# Nanobody mutations against a putative Se/S carrier protein-like domain

The target is a putative Se/S carrier protein-like domain-containing protein from Bacillota.

Target sequence: MTEKYPFFMITFPSVHHALRFESRMKGSGTSFQLVPVPREISSSCGVAAKVTATSERALIDTVEKVGVEYDSIYLYQSPKEKPRLLKRVE

Starting nanobody, numbered sequentially rather than by an antibody scheme: EVQLVESGGGLVQPGGSLRLSCAASGFTISWRITSWVRQAPGKGLEWIGRISSGGRTKYNPSLESLVTISRDNSKNTLYLQMNSLRAEDTATYYCARGYYEVGPDGEEFVMDVWGQGTTVTVSS

Every structure here, and every gain, loss or neutral effect, is a computational estimate rather than a measurement.

## CDR3 and the neighboring CDR1 tryptophan

Problem 1. Binder V102 rests against target Y74 and P83 and shares a backbone hydrogen bond with P83. What does V to P at position 102 do?

Solution. It is predicted to weaken binding greatly, so the starting nanobody remains the working design. No reliable pose emerges. Proline lacks an amide hydrogen and restricts the backbone, which may stop the loop from fitting here.

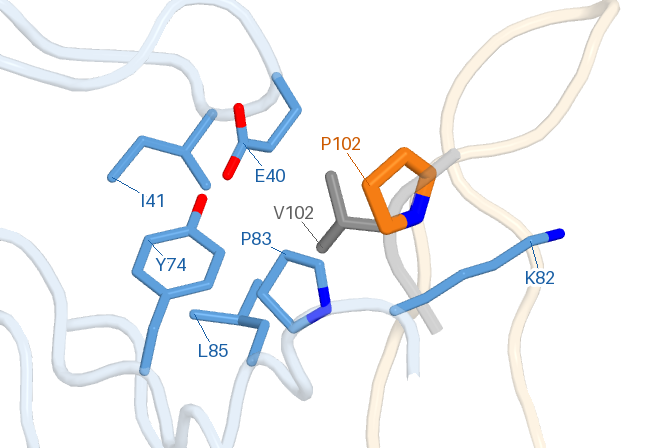
V to P at position 102 near target Y74, K82 and P83, with the old side chain gray, the new one orange and target residues blue. Dashes in these pictures mark polar contacts in a single prediction; the discussion ignores those that don't recur across predictions.

Problem 2. Binder E107 forms a salt bridge with target R88. How does E to W at position 107 fare?

Solution. It scores far below the working design and is dropped. The binder's placement is uncertain, but a bulky, neutral indole presumably cannot replace the negative charge facing the arginine.

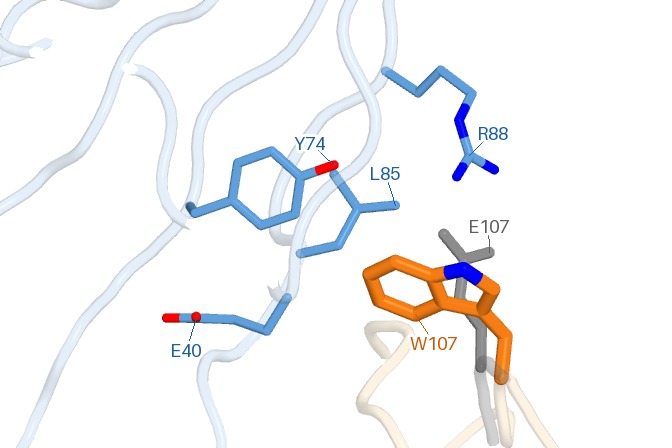
E to W at position 107, overlaid on the earlier pose, near target Y74, L85 and R88.

Problem 3. Binder Y99 lies against target R84. What follows from Y to M at position 99?

Solution. The mutation is predicted to diminish binding sharply, so Y99 stays. There is no dependable model of the complex. A flat ring can lie along an arginine, and flexible methionine may be a poor substitute for that surface.

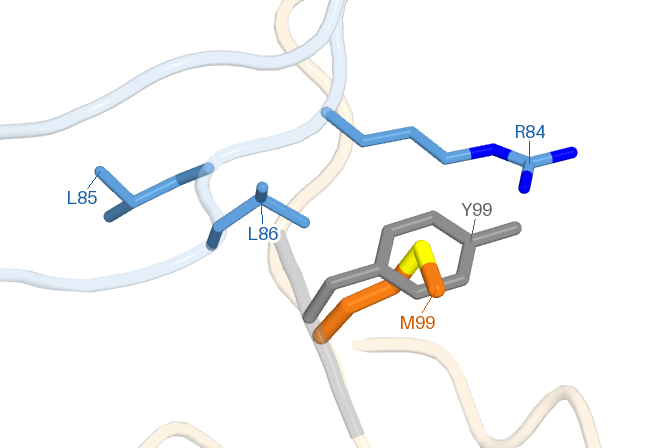
Y to M at position 99, with target R84, L85 and L86.

Problem 4. Binder Y100 touches target L85, and their backbones share a hydrogen bond. What is the effect of Y to E at position 100?

Solution. The variant scores far below the working design and is discarded. Its pose is unresolved, though trading a broad ring for a charge probably suits the nonpolar leucine poorly.

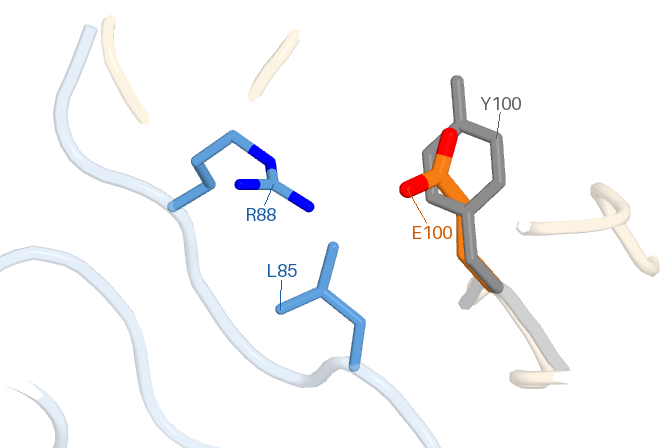
Y to E at position 100, with target L85 and R88.

Problem 5. In CDR1, binder W31 nestles among target I60, V63, I73 and K87. What happens with W to K at position 31?

Solution. This is predicted to weaken binding severely, and W31 is retained. The variant cannot be placed with confidence. Lysine probably fails to fill this largely hydrophobic site, and it would bring a positive charge near target K87.

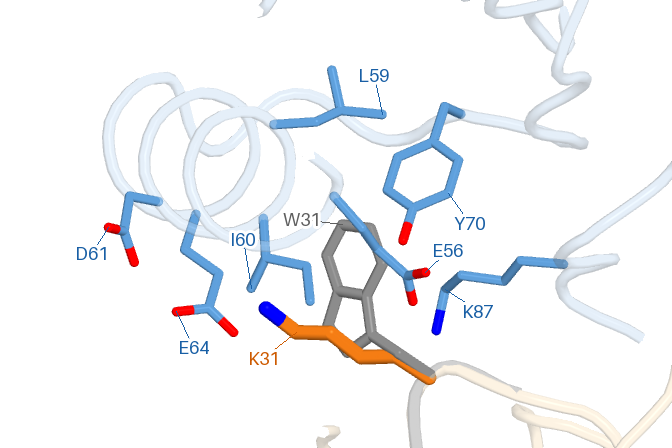
W to K at position 31, overlaid on the earlier pose, near target I60, E64 and K87.

Problem 6. Back in CDR3, binder Y100 still packs and pairs backbones with target L85. How does Y to V at position 100 compare?

Solution. Valine scores far below tyrosine and is not kept. No trustworthy pose is available, but the result suggests that a small hydrophobic side chain is not enough here.

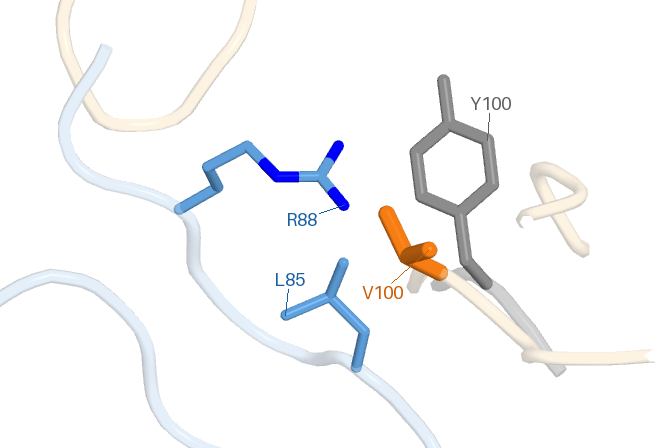
Y to V at position 100, overlaid on the earlier pose, with target L85 and R88.

Problem 7. Binder Y99 leans on target R84. What does Y to F at position 99, which removes only the hydroxyl, do?

Solution. It is predicted to diminish binding, though less than methionine, and Y99 stays. The geometry is uncertain. Together, the two mutations suggest that both ring and hydroxyl contribute, although tyrosine's contacts do not reveal the hydroxyl's role.

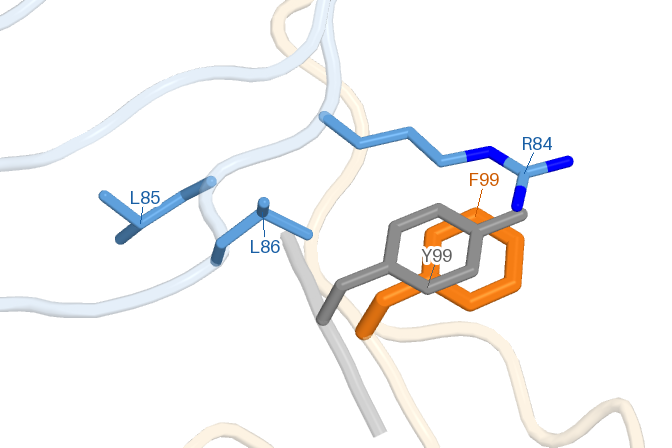
Y to F at position 99, with target R84, L85 and L86.

Problem 8. Binder E107 pairs its charge with target R88. What comes of E to S at position 107?

Solution. Serine scores below the working design and is set aside, again without a reliable pose. Since small and large neutral residues both lose ground, the charge probably matters, and tryptophan's bulk may add a further penalty.

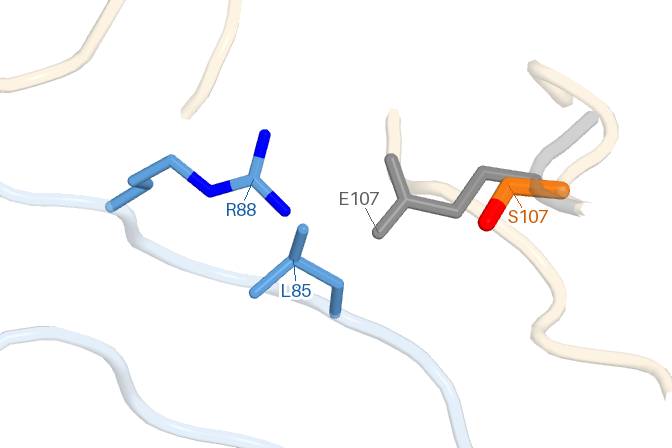
E to S at position 107, with target L85 and R88.

Problem 9. Binder V102 contacts target Y74 and P83 and bonds to the latter's backbone. What about V to N at position 102?

Solution. Predicted binding is about unchanged, and the working design keeps valine. N102 hydrogen-bonds to the backbone of target E40, while its own backbone bonds to target K82. These links may offset the loss of valine's contacts, an adjustment that rigid proline perhaps cannot make.

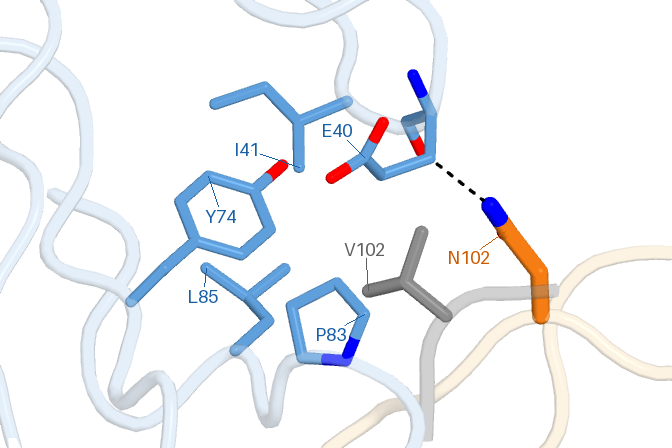
V to N at position 102, near target E40, Y74 and P83.

## CDR1 and the target helix

Problem 10. Binder T28 only grazes I60 on the target helix. What does T to F at position 28 do?

Solution. It is predicted to strengthen binding, and F28 joins the working design. The ring settles against target I60, plausibly covering nonpolar surface that threonine leaves exposed. Binder S52 also gains a hydrogen bond to target E90, which may contribute.

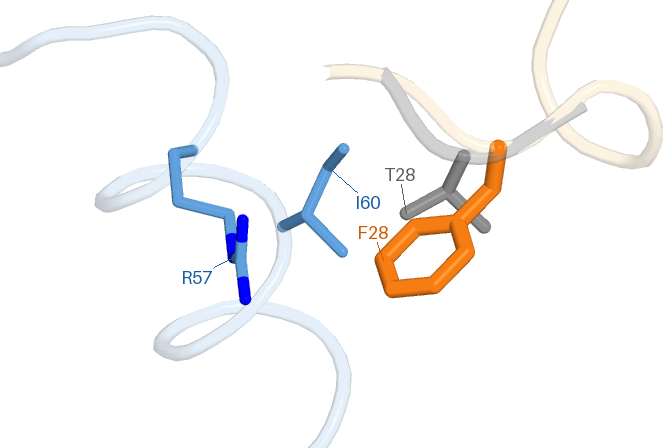
T to F at position 28, with target R57 and I60.

Problem 11. Binder R32 makes a salt bridge with target E56 and touches target L86. How does R to Y at position 32 fare?

Solution. The mutation is predicted to boost binding greatly, so the working design now carries F28 and Y32. The tyrosine hydrogen-bonds to target E56 and R84 and lies against E56 and L86. Binder W31 gains contact with target F8 and L86, and binder S53 shifts its hydrogen bond from the backbone of target R88 to that of L86. Tyrosine probably suits this mixed patch because it can engage an acid, a base and a leucine without placing a positive charge near target R84.

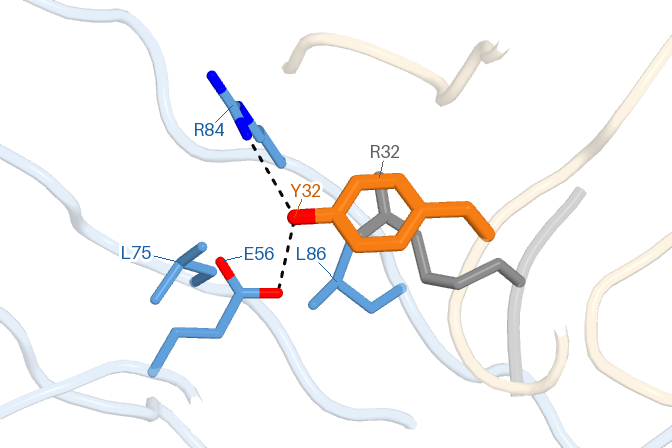
R to Y at position 32, with target E56, L75, R84 and L86.

## The three loops along the target's C-terminal strand

Problem 12. In this working design, binder Y100 retains its packing and backbone bond with target L85. What follows from Y to L at position 100?

Solution. Leucine scores far below the working design and is dropped. Both links to target L85 survive, but CDR1 contacts change. Binder S30 loses its backbone hydrogen bond to target K87, and binder W31 loses contact with target V63 and a hydrogen bond to target E64. Meanwhile, binder F28 and W31 pick up target E56 and L59, respectively. The tyrosine may therefore help seat the binder as a whole.

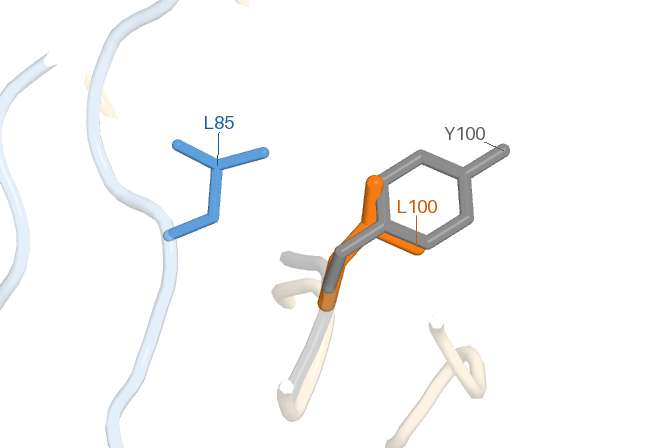
Y to L at position 100, with target L85.

Problem 13. In CDR2, binder G54 just brushes target E90. What is the effect of G to S at position 54?

Solution. The two designs score about level, and glycine stays. S54 makes no lasting contact with the target, which probably explains why it matters so little.

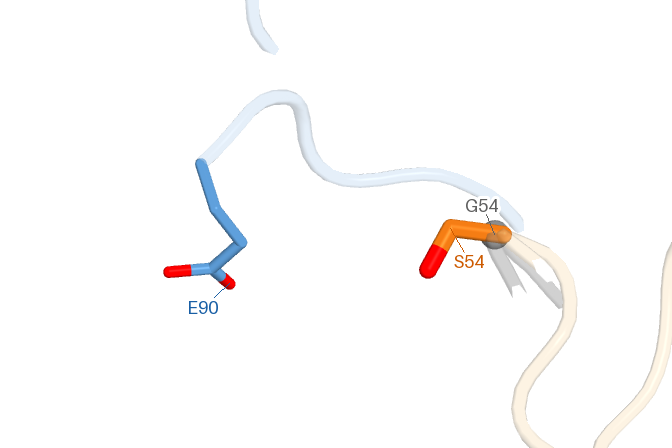
G to S at position 54, with target E90.

Problem 14. Binder Y100 sits against target L85, their backbones bonded. What does Y to E at position 100 do now that the binder carries F28 and Y32?

Solution. As in round 4, it is predicted to weaken binding greatly and is not kept. E100 preserves both links to target L85, while binder R56 loses its packing against target E90. These contacts hardly explain so large a drop. With glutamate, valine and leucine all faring poorly, the position seems to need tyrosine's size or aromatic character.

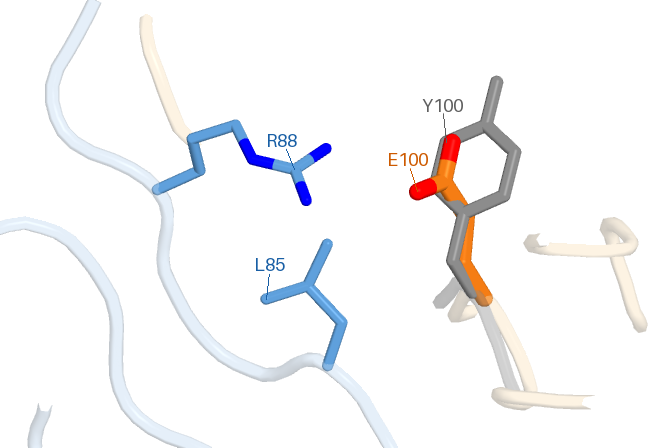
Y to E at position 100, beside target L85 and R88.

Problem 15. Binder Y32 hydrogen-bonds to target E56 and R84 and presses against E56 and L86. What happens with Y to F at position 32?

Solution. Phenylalanine scores far below tyrosine, which stays. No convincing pose is found. Because only the hydroxyl is removed, its hydrogen bonds are probably central to the gain in round 11.

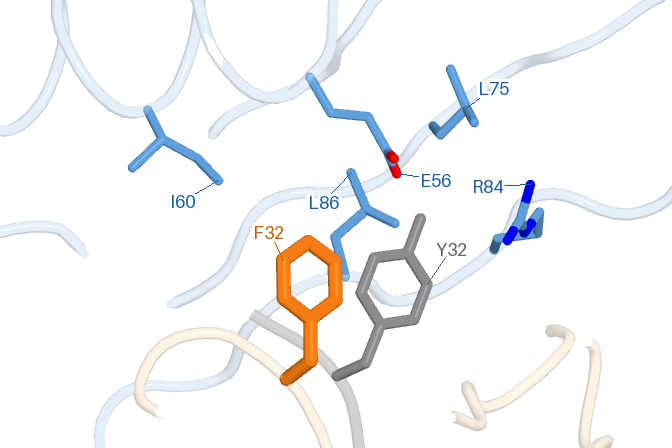
Y to F at position 32, near target E56, R84 and L86.

Problem 16. Binder S53 hydrogen-bonds to the backbone of target L86 and touches target K87. How does S to M at position 53 fare?

Solution. Methionine is predicted to diminish binding steeply, so serine remains. The bound arrangement is uncertain, but the longer side chain lacks serine's hydroxyl and may crowd the target strand.

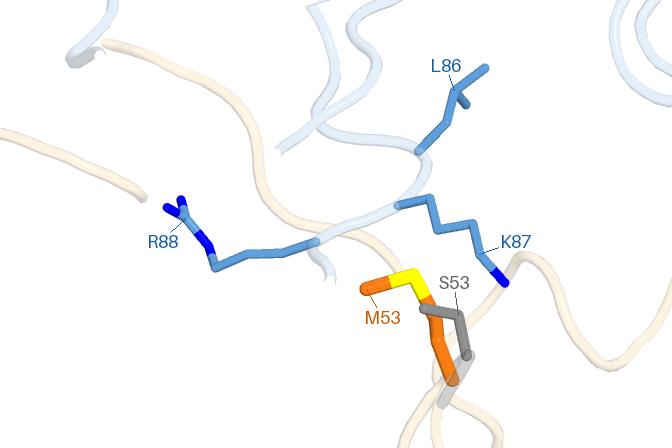
S to M at position 53, with target L86, K87 and R88.

## The whole interface

The best design carries T to F at position 28 and R to Y at position 32. It scores far above the starting nanobody, and its interface is modelled with confidence.

Final sequence: EVQLVESGGGLVQPGGSLRLSCAASGFFISWYITSWVRQAPGKGLEWIGRISSGGRTKYNPSLESLVTISRDNSKNTLYLQMNSLRAEDTATYYCARGYYEVGPDGEEFVMDVWGQGTTVTVSS

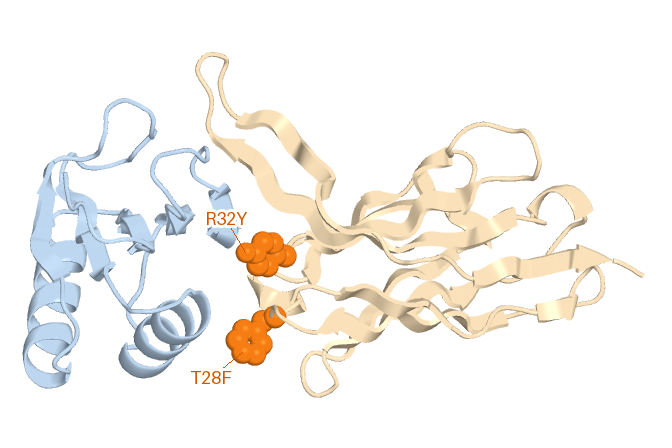
The final complex, with the target pale blue, the binder pale orange and side chains that differ from the start as orange spheres.

The predictions favor an aromatic CDR1 against the target's helix and nearby strands. Phenylalanine at binder position 28 covers target I60, and tryptophan at 31 fills the hydrophobic site around target F8, I60, V63 and I73. Tyrosine at 32 offers a hydroxyl to target E56 and R84, and is preferred even over a salt-bridging arginine.

Along the target's C-terminal strand, they favor tyrosines at binder positions 99 and 100, facing target R84 and L85, and glutamate at 107 opposite target R88. A small hydrogen-bonding serine suits binder position 53. There is more freedom at 54, which accepts glycine or serine, and at 102, which accepts valine or asparagine.

The predictions argue against lysine at binder position 31, loss of the hydroxyl at 32 or 99, a long side chain such as methionine at 53, nonaromatic replacements at 99 or 100, proline at 102 and loss of the negative charge at 107.